# Substitutions in a minibinder against a Spo0A domain protein

The target is a sporulation initiation factor Spo0A C-terminal domain-containing protein from Eubacteriales.

Target sequence: MMQDEIVDILLRAGIPASTKGFTYIHDALELMDRDSYYFSGKVCALYAKIAKQNGANSSQVERAIRYAFEEALTRGNLESVEHYLDPINTRNSNELKVLFLRWKQETRQTEKFSYDTISAYRAQIYNEILDEMNALTSKLRQAASNVPSQKMAM

Starting binder: SQEEKLEATRQAVEDFLEADRLFVEAIRRLRDASGDDRDDAQREVQERLREFLEAVQALRRAMREVQQ

Backbone model:
């Protein structure tokens, strides 16, 4: 029952079903569901746990997950990708968290996060947005400076 | 047009800031909740988290389109 819900979400997100990455992402969501440490903690601990469960090593787990997300992002339906994943911040740790939260929201399951966990998550995302906005501003300023100042004379 | 994309981004920033404000308030109420009120505070945090993430995704999409 739980596995069916996760399978459905992964398929809708465009995660390639016949890959080890699909299995590892499925395991990641199950671990996050069972223990919020895997949601809020270091992603390397999550990789190590998945690796032990599957007879692999952490590097193999990381690469398989990364390739599965890359496939979804490049070949997936744009609307589905934007709904289930983050096409801008494509780091595994971010994609796994976004996917987990989307799964919980669609199944209307109540997450019981501590104040510390949810506050830290909000702060992380808020700061990422600030950094992304700063980067956009820098690119726009650079683009403006590539055109001679003829526009000021108008 | 680029002007339309920048205006959409400005609107998405305003929507993000409002969603964040409501989320922060829900988180504060969770911290302060006791006894029977905690379940209601947890449900509110879940709802505001959903709205927050939707606003984040909309803002990221708008910023991406400005760069195209």
């Amino acid at each position: 029952m739980m596995q069916d819900e996760i399978v459905d979400i992964l398929l809708r997100a465009g995660i390639p079903a016949s890959t080890k990455g699909f299995t590892y992402i499925h395991d990641a969501l199950e671990l996050m569901d069972r223990d919020s440490y895997y949601f809020s903690g270091k992603v390397c601990a999550l990789y190590a746990k998945i690796a032990k469960q599957n007879g692999a090593n952490s590097s193999q787990v990381e690469r398989a997950i990364r390739y599965a997300f890359e496939e979804a992002l490049t070949r997936g339906n744009l609307e589905s990708v934007e709904h289930y994943l983050d096409p801008i911040n494509t780091r595994n740790s971010n994609e796994l968290k976004v996917l987990f939260l989307r799964w919980k929201q669609e199944t209307r399951q109540t997450e019981k996060f501590s104040y510390d966990t949810i506050s830290a998550y909000r702060a992380q995302i808020y700061n990422e947005i600030l950094d992304e906005m700063n980067a956009l501003t820098s690119k726009l300023r650079q683009a403006a400076s590539n055109v001679p100042s003829q526009k000021m004379a108008m | 047009s680029q002007e339309e994309k920048l205006e959409a981004t400005r609107q998405a920033v305003e929507d993000f800031l409002e969603a964040d404000r409501l989320f922060v308030e829900a988180i504060r109420r969770l911290r302060d909740a006791s006894g029977d009120d905690r379940d209601d505070a947890q449900r509110e945090v879940q709802e505001r988290l959903r709205e927050f993430l939707e606003a984040v995704q909309a803002l990221r999409r708008a910023m991406r389109e400005v760069q195209q």

All structures and binding effects here are a model's plausible estimates, and none has been measured.

## Around the target's I88, I125 and Y126

Problem. How does R64Q, in the binder's second helix, compare with the starting design?

Solution. The candidate comes out about level in the prediction. Arginine only grazes target P87 and I88, and glutamine rests against I88, with no evident benefit. The starting design remains the incumbent.

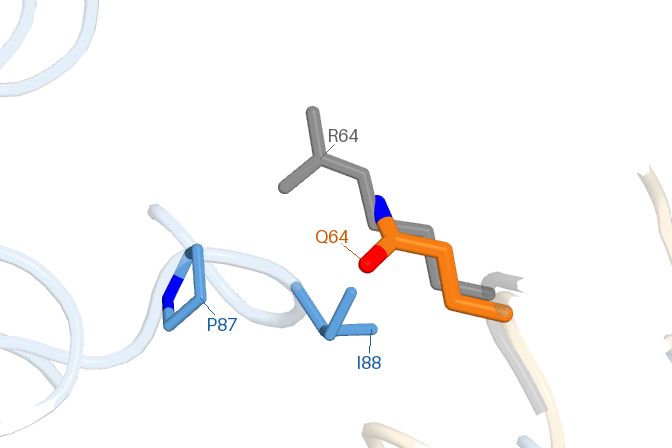
R64Q beside target P87 and I88, with the old side chain gray, the new one orange and target residues blue. Only one of the repeated predictions is pictured each time, with dashes for its possible hydrogen bonds; the text counts only contacts that most of the models share.

Problem. What does V56L do in the same helix?

Solution. The modelled interface improves, and this candidate becomes the incumbent. Both side chains lie against target I125 and I129, but the longer leucine probably fills this hydrophobic patch better.

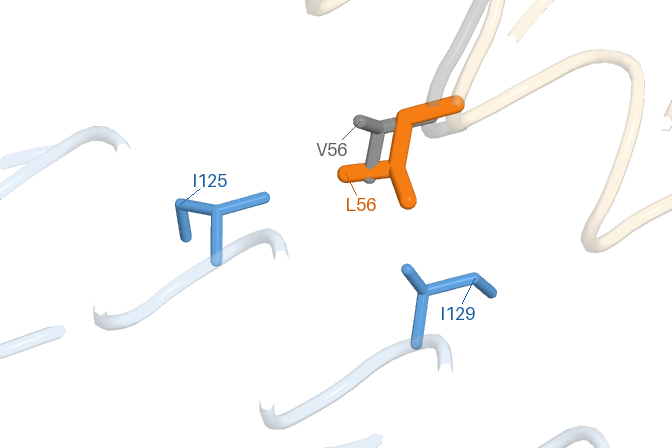
V56L with target I125 and I129.

Problem. What follows from D20E in the binder's first helix?

Solution. It comes out far behind in the prediction. Aspartate forms a salt bridge with target R122 and leans on Y126, whereas the glutamate candidate cannot be placed reliably on the target. The charge is unchanged, so length may be critical.

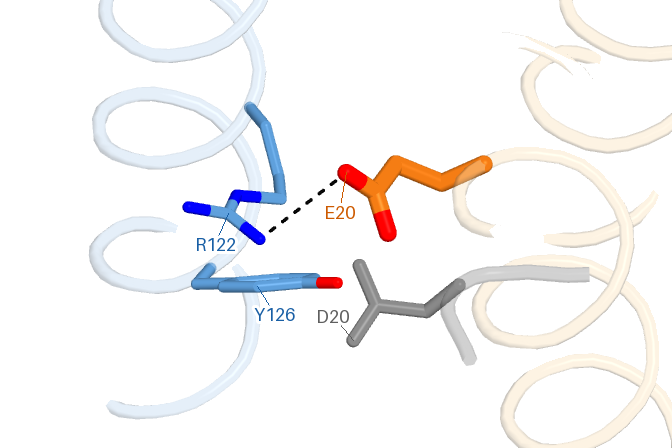
D20E with target R122 and Y126.

Problem. How does F16Y fare, a turn earlier?

Solution. The modelled interface deteriorates. Phenylalanine contacts target Y126 and I129; tyrosine keeps only I129, and binder D20 also loses its packing against Y126. The added hydroxyl seems to fit poorly here.

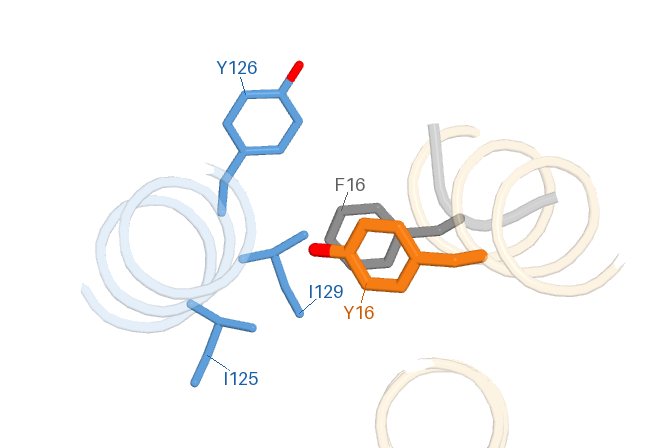
F16Y with target I125, Y126 and I129.

Problem. What is the effect of V45M in the second helix?

Solution. The candidate falls behind in the prediction. Methionine settles against target I118, which valine only brushes, but binder Q42, Q46 and R50 all lose contacts. The longer chain may displace its neighbours.

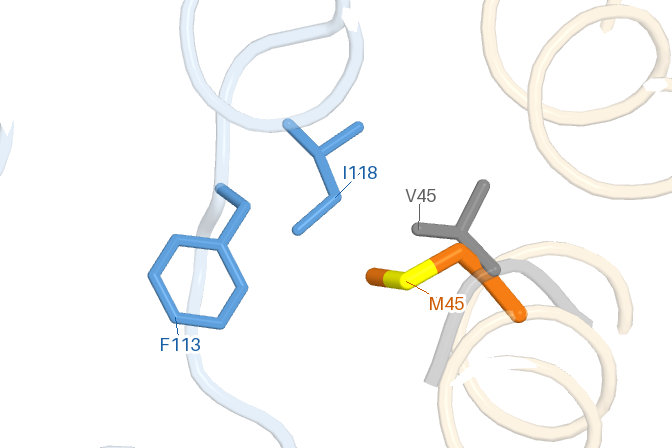
V45M with target F113 and I118.

Problem. Further along that helix, what does R60Y do?

Solution. The modelled interface deteriorates. Arginine forms salt bridges with target D86 and E132. Tyrosine keeps the contact with I88, adds N89 and hydrogen-bonds to E128, but a neutral ring apparently cannot replace positive charge among these acids.

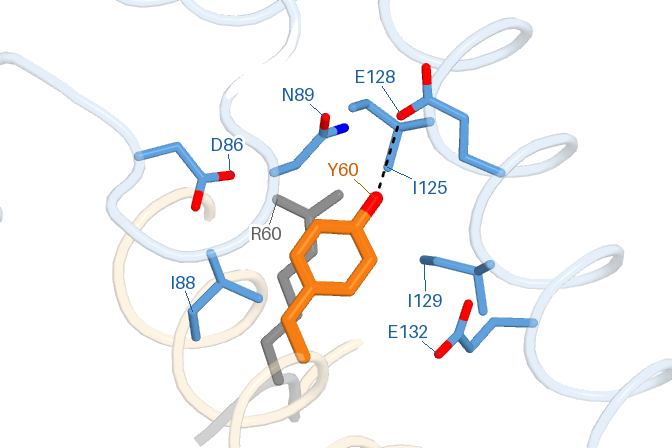
R60Y with target D86, I88, N89, E128 and E132.

Problem. How does F52S, midway along the second helix, compare?

Solution. It lands far behind in the prediction. Phenylalanine lies against target I125, while serine holds no lasting contact. Removing the ring probably leaves a hydrophobic gap and may also weaken the binder's own core.

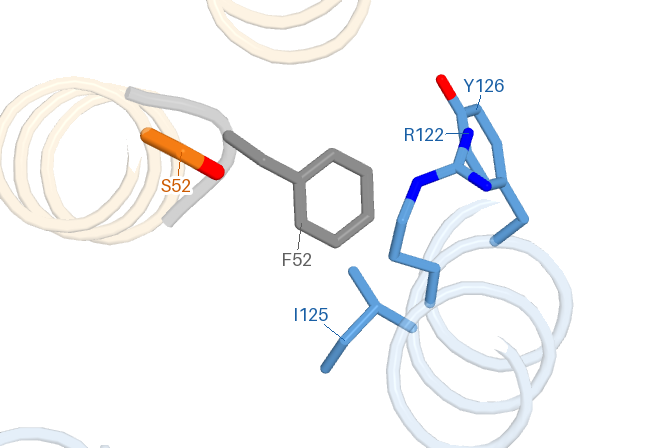
F52S with target R122, I125 and Y126.

Problem. What comes of L17F in the first helix?

Solution. The modelled interface deteriorates. Leucine only skims target Y126, while phenylalanine reaches Y126, L130 and M133. However, binder F16 loses Y126 and binder M63 loses E132, so the new ring may gain its contacts at the expense of existing ones.

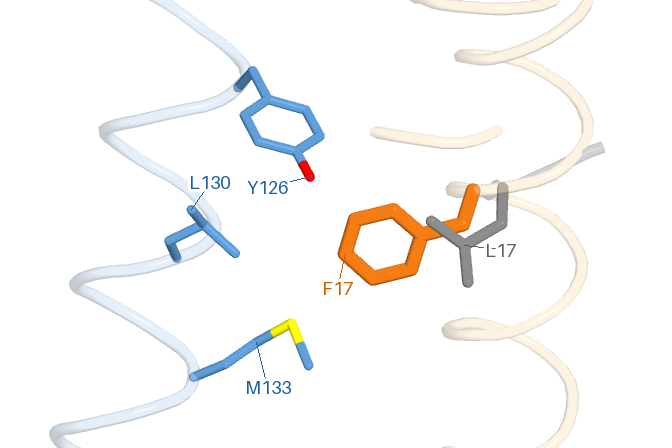
L17F with target Y126, L130 and M133.

## Toward the binder's two ends

Problem. What does T9F do, early in the first helix?

Solution. The candidate comes out ahead in the prediction and is the new incumbent, retaining L56. Threonine has no stable partner, whereas phenylalanine covers target E132, M133 and L136, probably burying more nonpolar surface. The binder also shifts: its L6 meets target L136 and its F16 meets I125, while its I27 and R31 leave Y115. Subsequent comparisons start from this new placement.

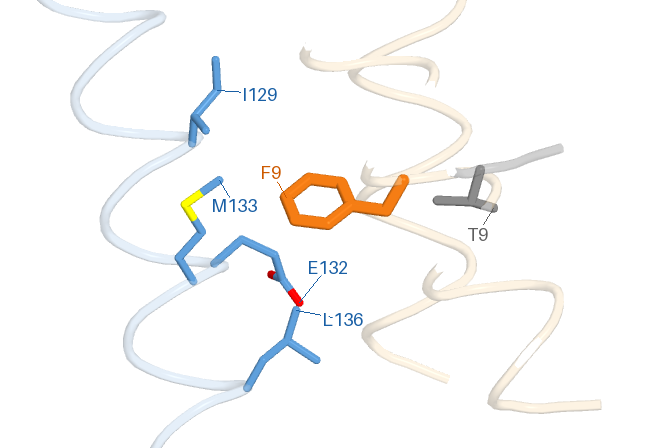
T9F with target I129, E132, M133 and L136.

Problem. How does M63R fare, late in the second helix?

Solution. The modelled interface improves, so R63 joins F9 and L56 in the incumbent. Methionine merely rests against target E128 and E132. Arginine forms salt bridges with both and contacts I88, suggesting that this acidic patch rewards positive charge.

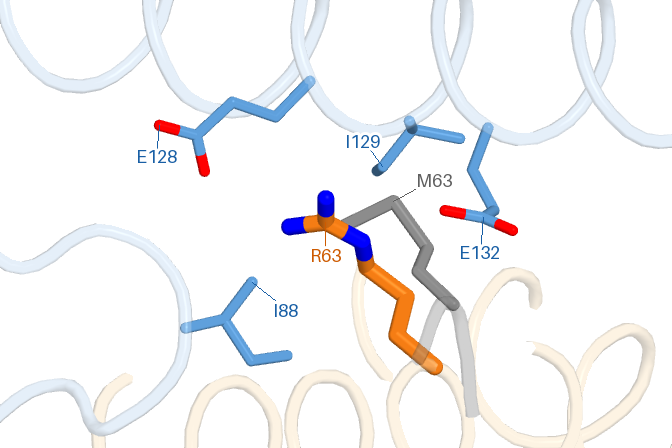
M63R with target I88, E128 and E132.

Problem. What happens with R63K at the same position?

Solution. The prediction is essentially unchanged, and the incumbent keeps arginine. Lysine retains the salt bridge to target E128 and still touches E132, though it loses that salt bridge and the I88 contact. Charge seems to matter more than arginine's exact shape.

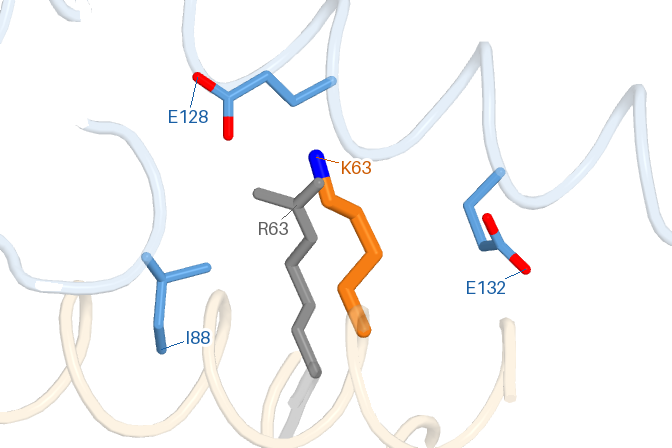
R63K with target I88, E128 and E132.

Problem. A turn earlier, what does L59M do?

Solution. It comes out behind in the prediction. Both residues contact target I129, but with methionine, binder R63 loses I88 and its salt bridge to E128, which binder R60 picks up. Leucine's branched shape may hold this region in a better arrangement.

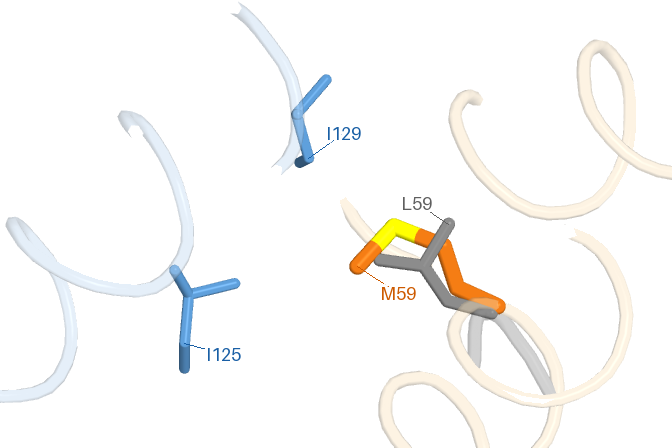
L59M with target I125 and I129.

Problem. What is the effect of Q67A, near the binder's C terminus?

Solution. The modelled interface holds about steady, and the incumbent stays. Glutamine hydrogen-bonds to target E132, which alanine hardly reaches. That bond, probably exposed to water, appears to contribute little.

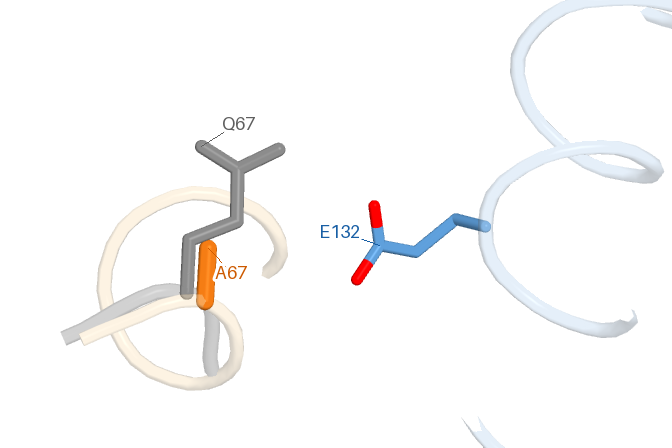
Q67A with target E132.

## Along both helices

Problem. How does V24F, in the first helix, compare?

Solution. The candidate trails in the prediction. Valine contacts target Y115 and R122, and phenylalanine adds I118 and S119. Yet binder F23 loses I118 and binder F9 loses M133, so the ring may nudge the helix out of place.

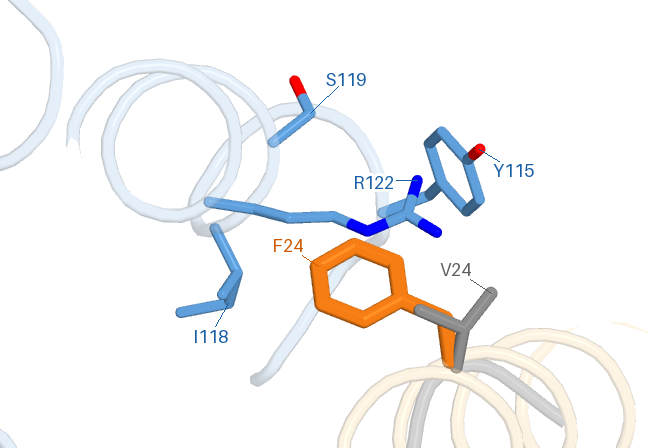
V24F with target Y115, I118, S119 and R122.

Problem. What does D20N do, a turn earlier?

Solution. The modelled interface deteriorates. In the incumbent, aspartate forms a salt bridge with target R122 and a hydrogen bond with Y126. Asparagine hydrogen-bonds to both but lacks the charge. Together with D20E, this suggests that both a short side chain and a negative charge matter.

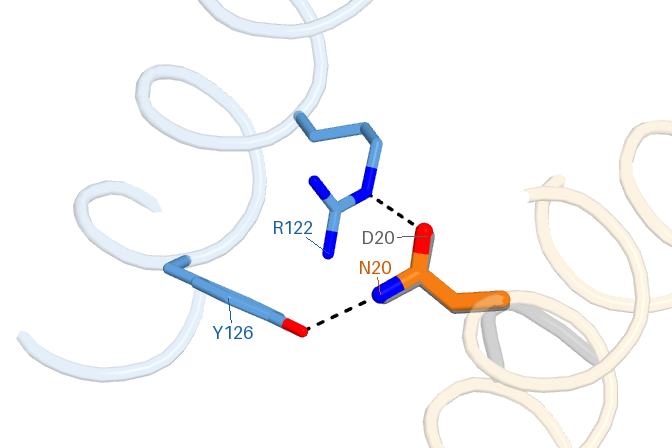
D20N with target R122 and Y126.

Problem. What follows from L59A in the second helix?

Solution. It comes out behind in the prediction. Alanine scarcely reaches target I129, against which leucine sits, and binder D20 loses its hydrogen bond to Y126. Since methionine also falls short, leucine's size and shape both seem to count.

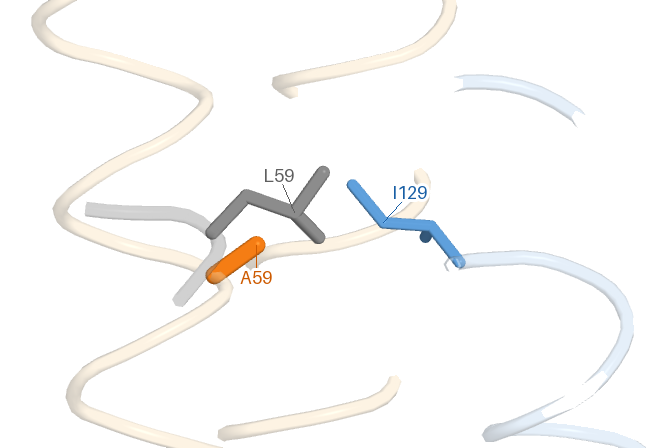
L59A with target I129.

Problem. How does Q46T fare, earlier in that helix?

Solution. The prediction shows little difference, so Q46 stays. Glutamine hydrogen-bonds to the backbone of target R108. Threonine bonds to T110 instead, while binder Q42 takes over the R108 backbone. The exchange appears roughly even.

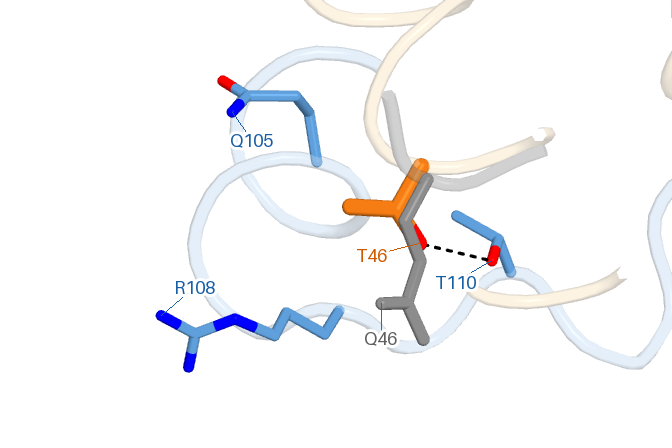
Q46T with target Q105, R108 and T110.

Problem. What does Q67M do at the end of that helix?

Solution. The candidate is about level in the prediction and is not kept. Methionine gives up glutamine's hydrogen bond to target E132 and only grazes that residue and I88. As with alanine, the position seems tolerant.

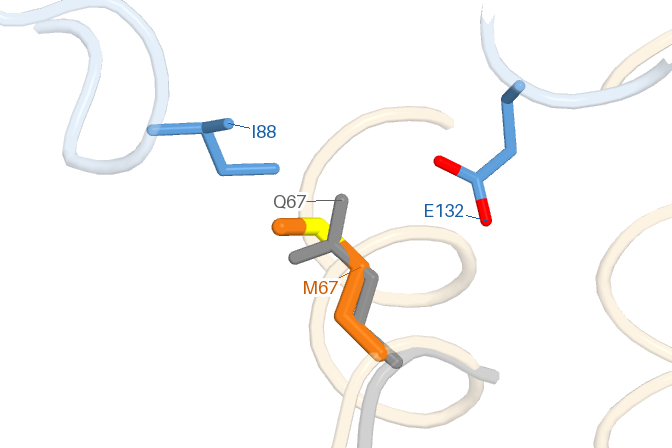
Q67M with target I88 and E132.

Problem. What comes of L53Q, midway along the second helix?

Solution. The modelled interface deteriorates sharply. Leucine nestles against target L101, R102 and Q105. Glutamine keeps only R102, hydrogen-bonding to it, while binder Q57 loses its own bond to R102 and binder R63 its salt bridge to E128. A polar amide is probably a poor replacement for this hydrophobic packing.

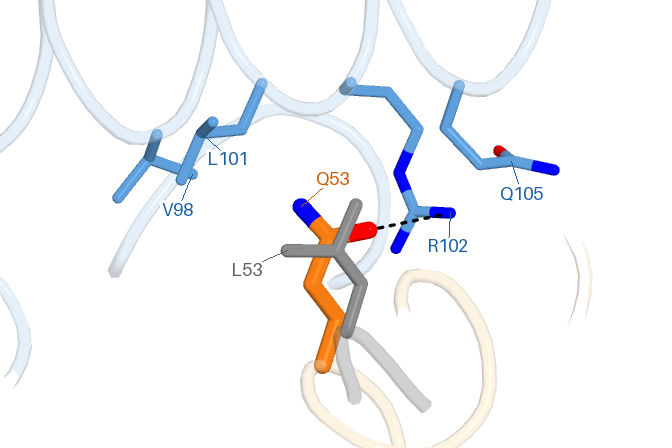
L53Q with target V98, L101, R102 and Q105.

## What this target wants

The best design carries V56L, T9F and M63R, and comes out far ahead of the start in the prediction, with a confidently modelled interface.

Final binder: SQEEKLEAFRQAVEDFLEADRLFVEAIRRLRDASGDDRDDAQREVQERLREFLEALQALRRARREVQQ

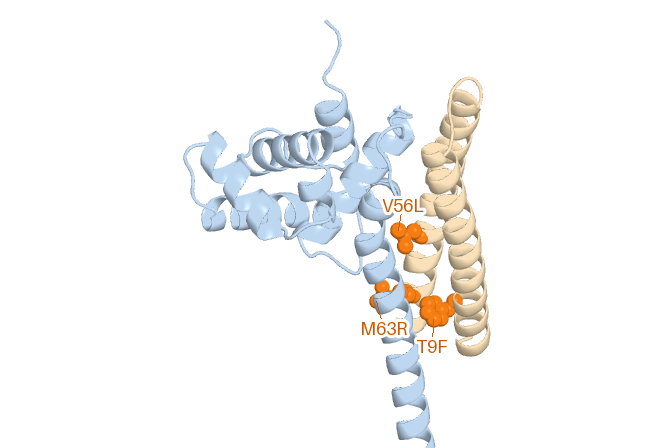
The final complex, with the target pale blue, the binder pale orange and side chains that differ from the start as orange spheres.

The predictions favor hydrophobic binder residues along the target helix bearing I125, I129, M133 and L136: phenylalanine at 9 and 16, and leucine at 56 and 59. Binder position 53 also calls for a hydrophobic side chain, against target L101. Binder F52 matters greatly before the binder shifts, though it has no steady target contact in the final model.

They also favor complementary charges: aspartate at binder position 20 for target R122, arginine at 60 for D86, and arginine or lysine at 63 for the E128 and E132 patch. Binder positions 46, 64 and 67 tolerate the substitutions tried.

The predictions disfavor lengthening or neutralizing binder D20, removing the charge at 60, placing polar groups at 16, 52 or 53, and swapping L59 for alanine or methionine. They also disfavor the bulkier residues tried at 17, 24 and 45, where new contacts come with losses elsewhere.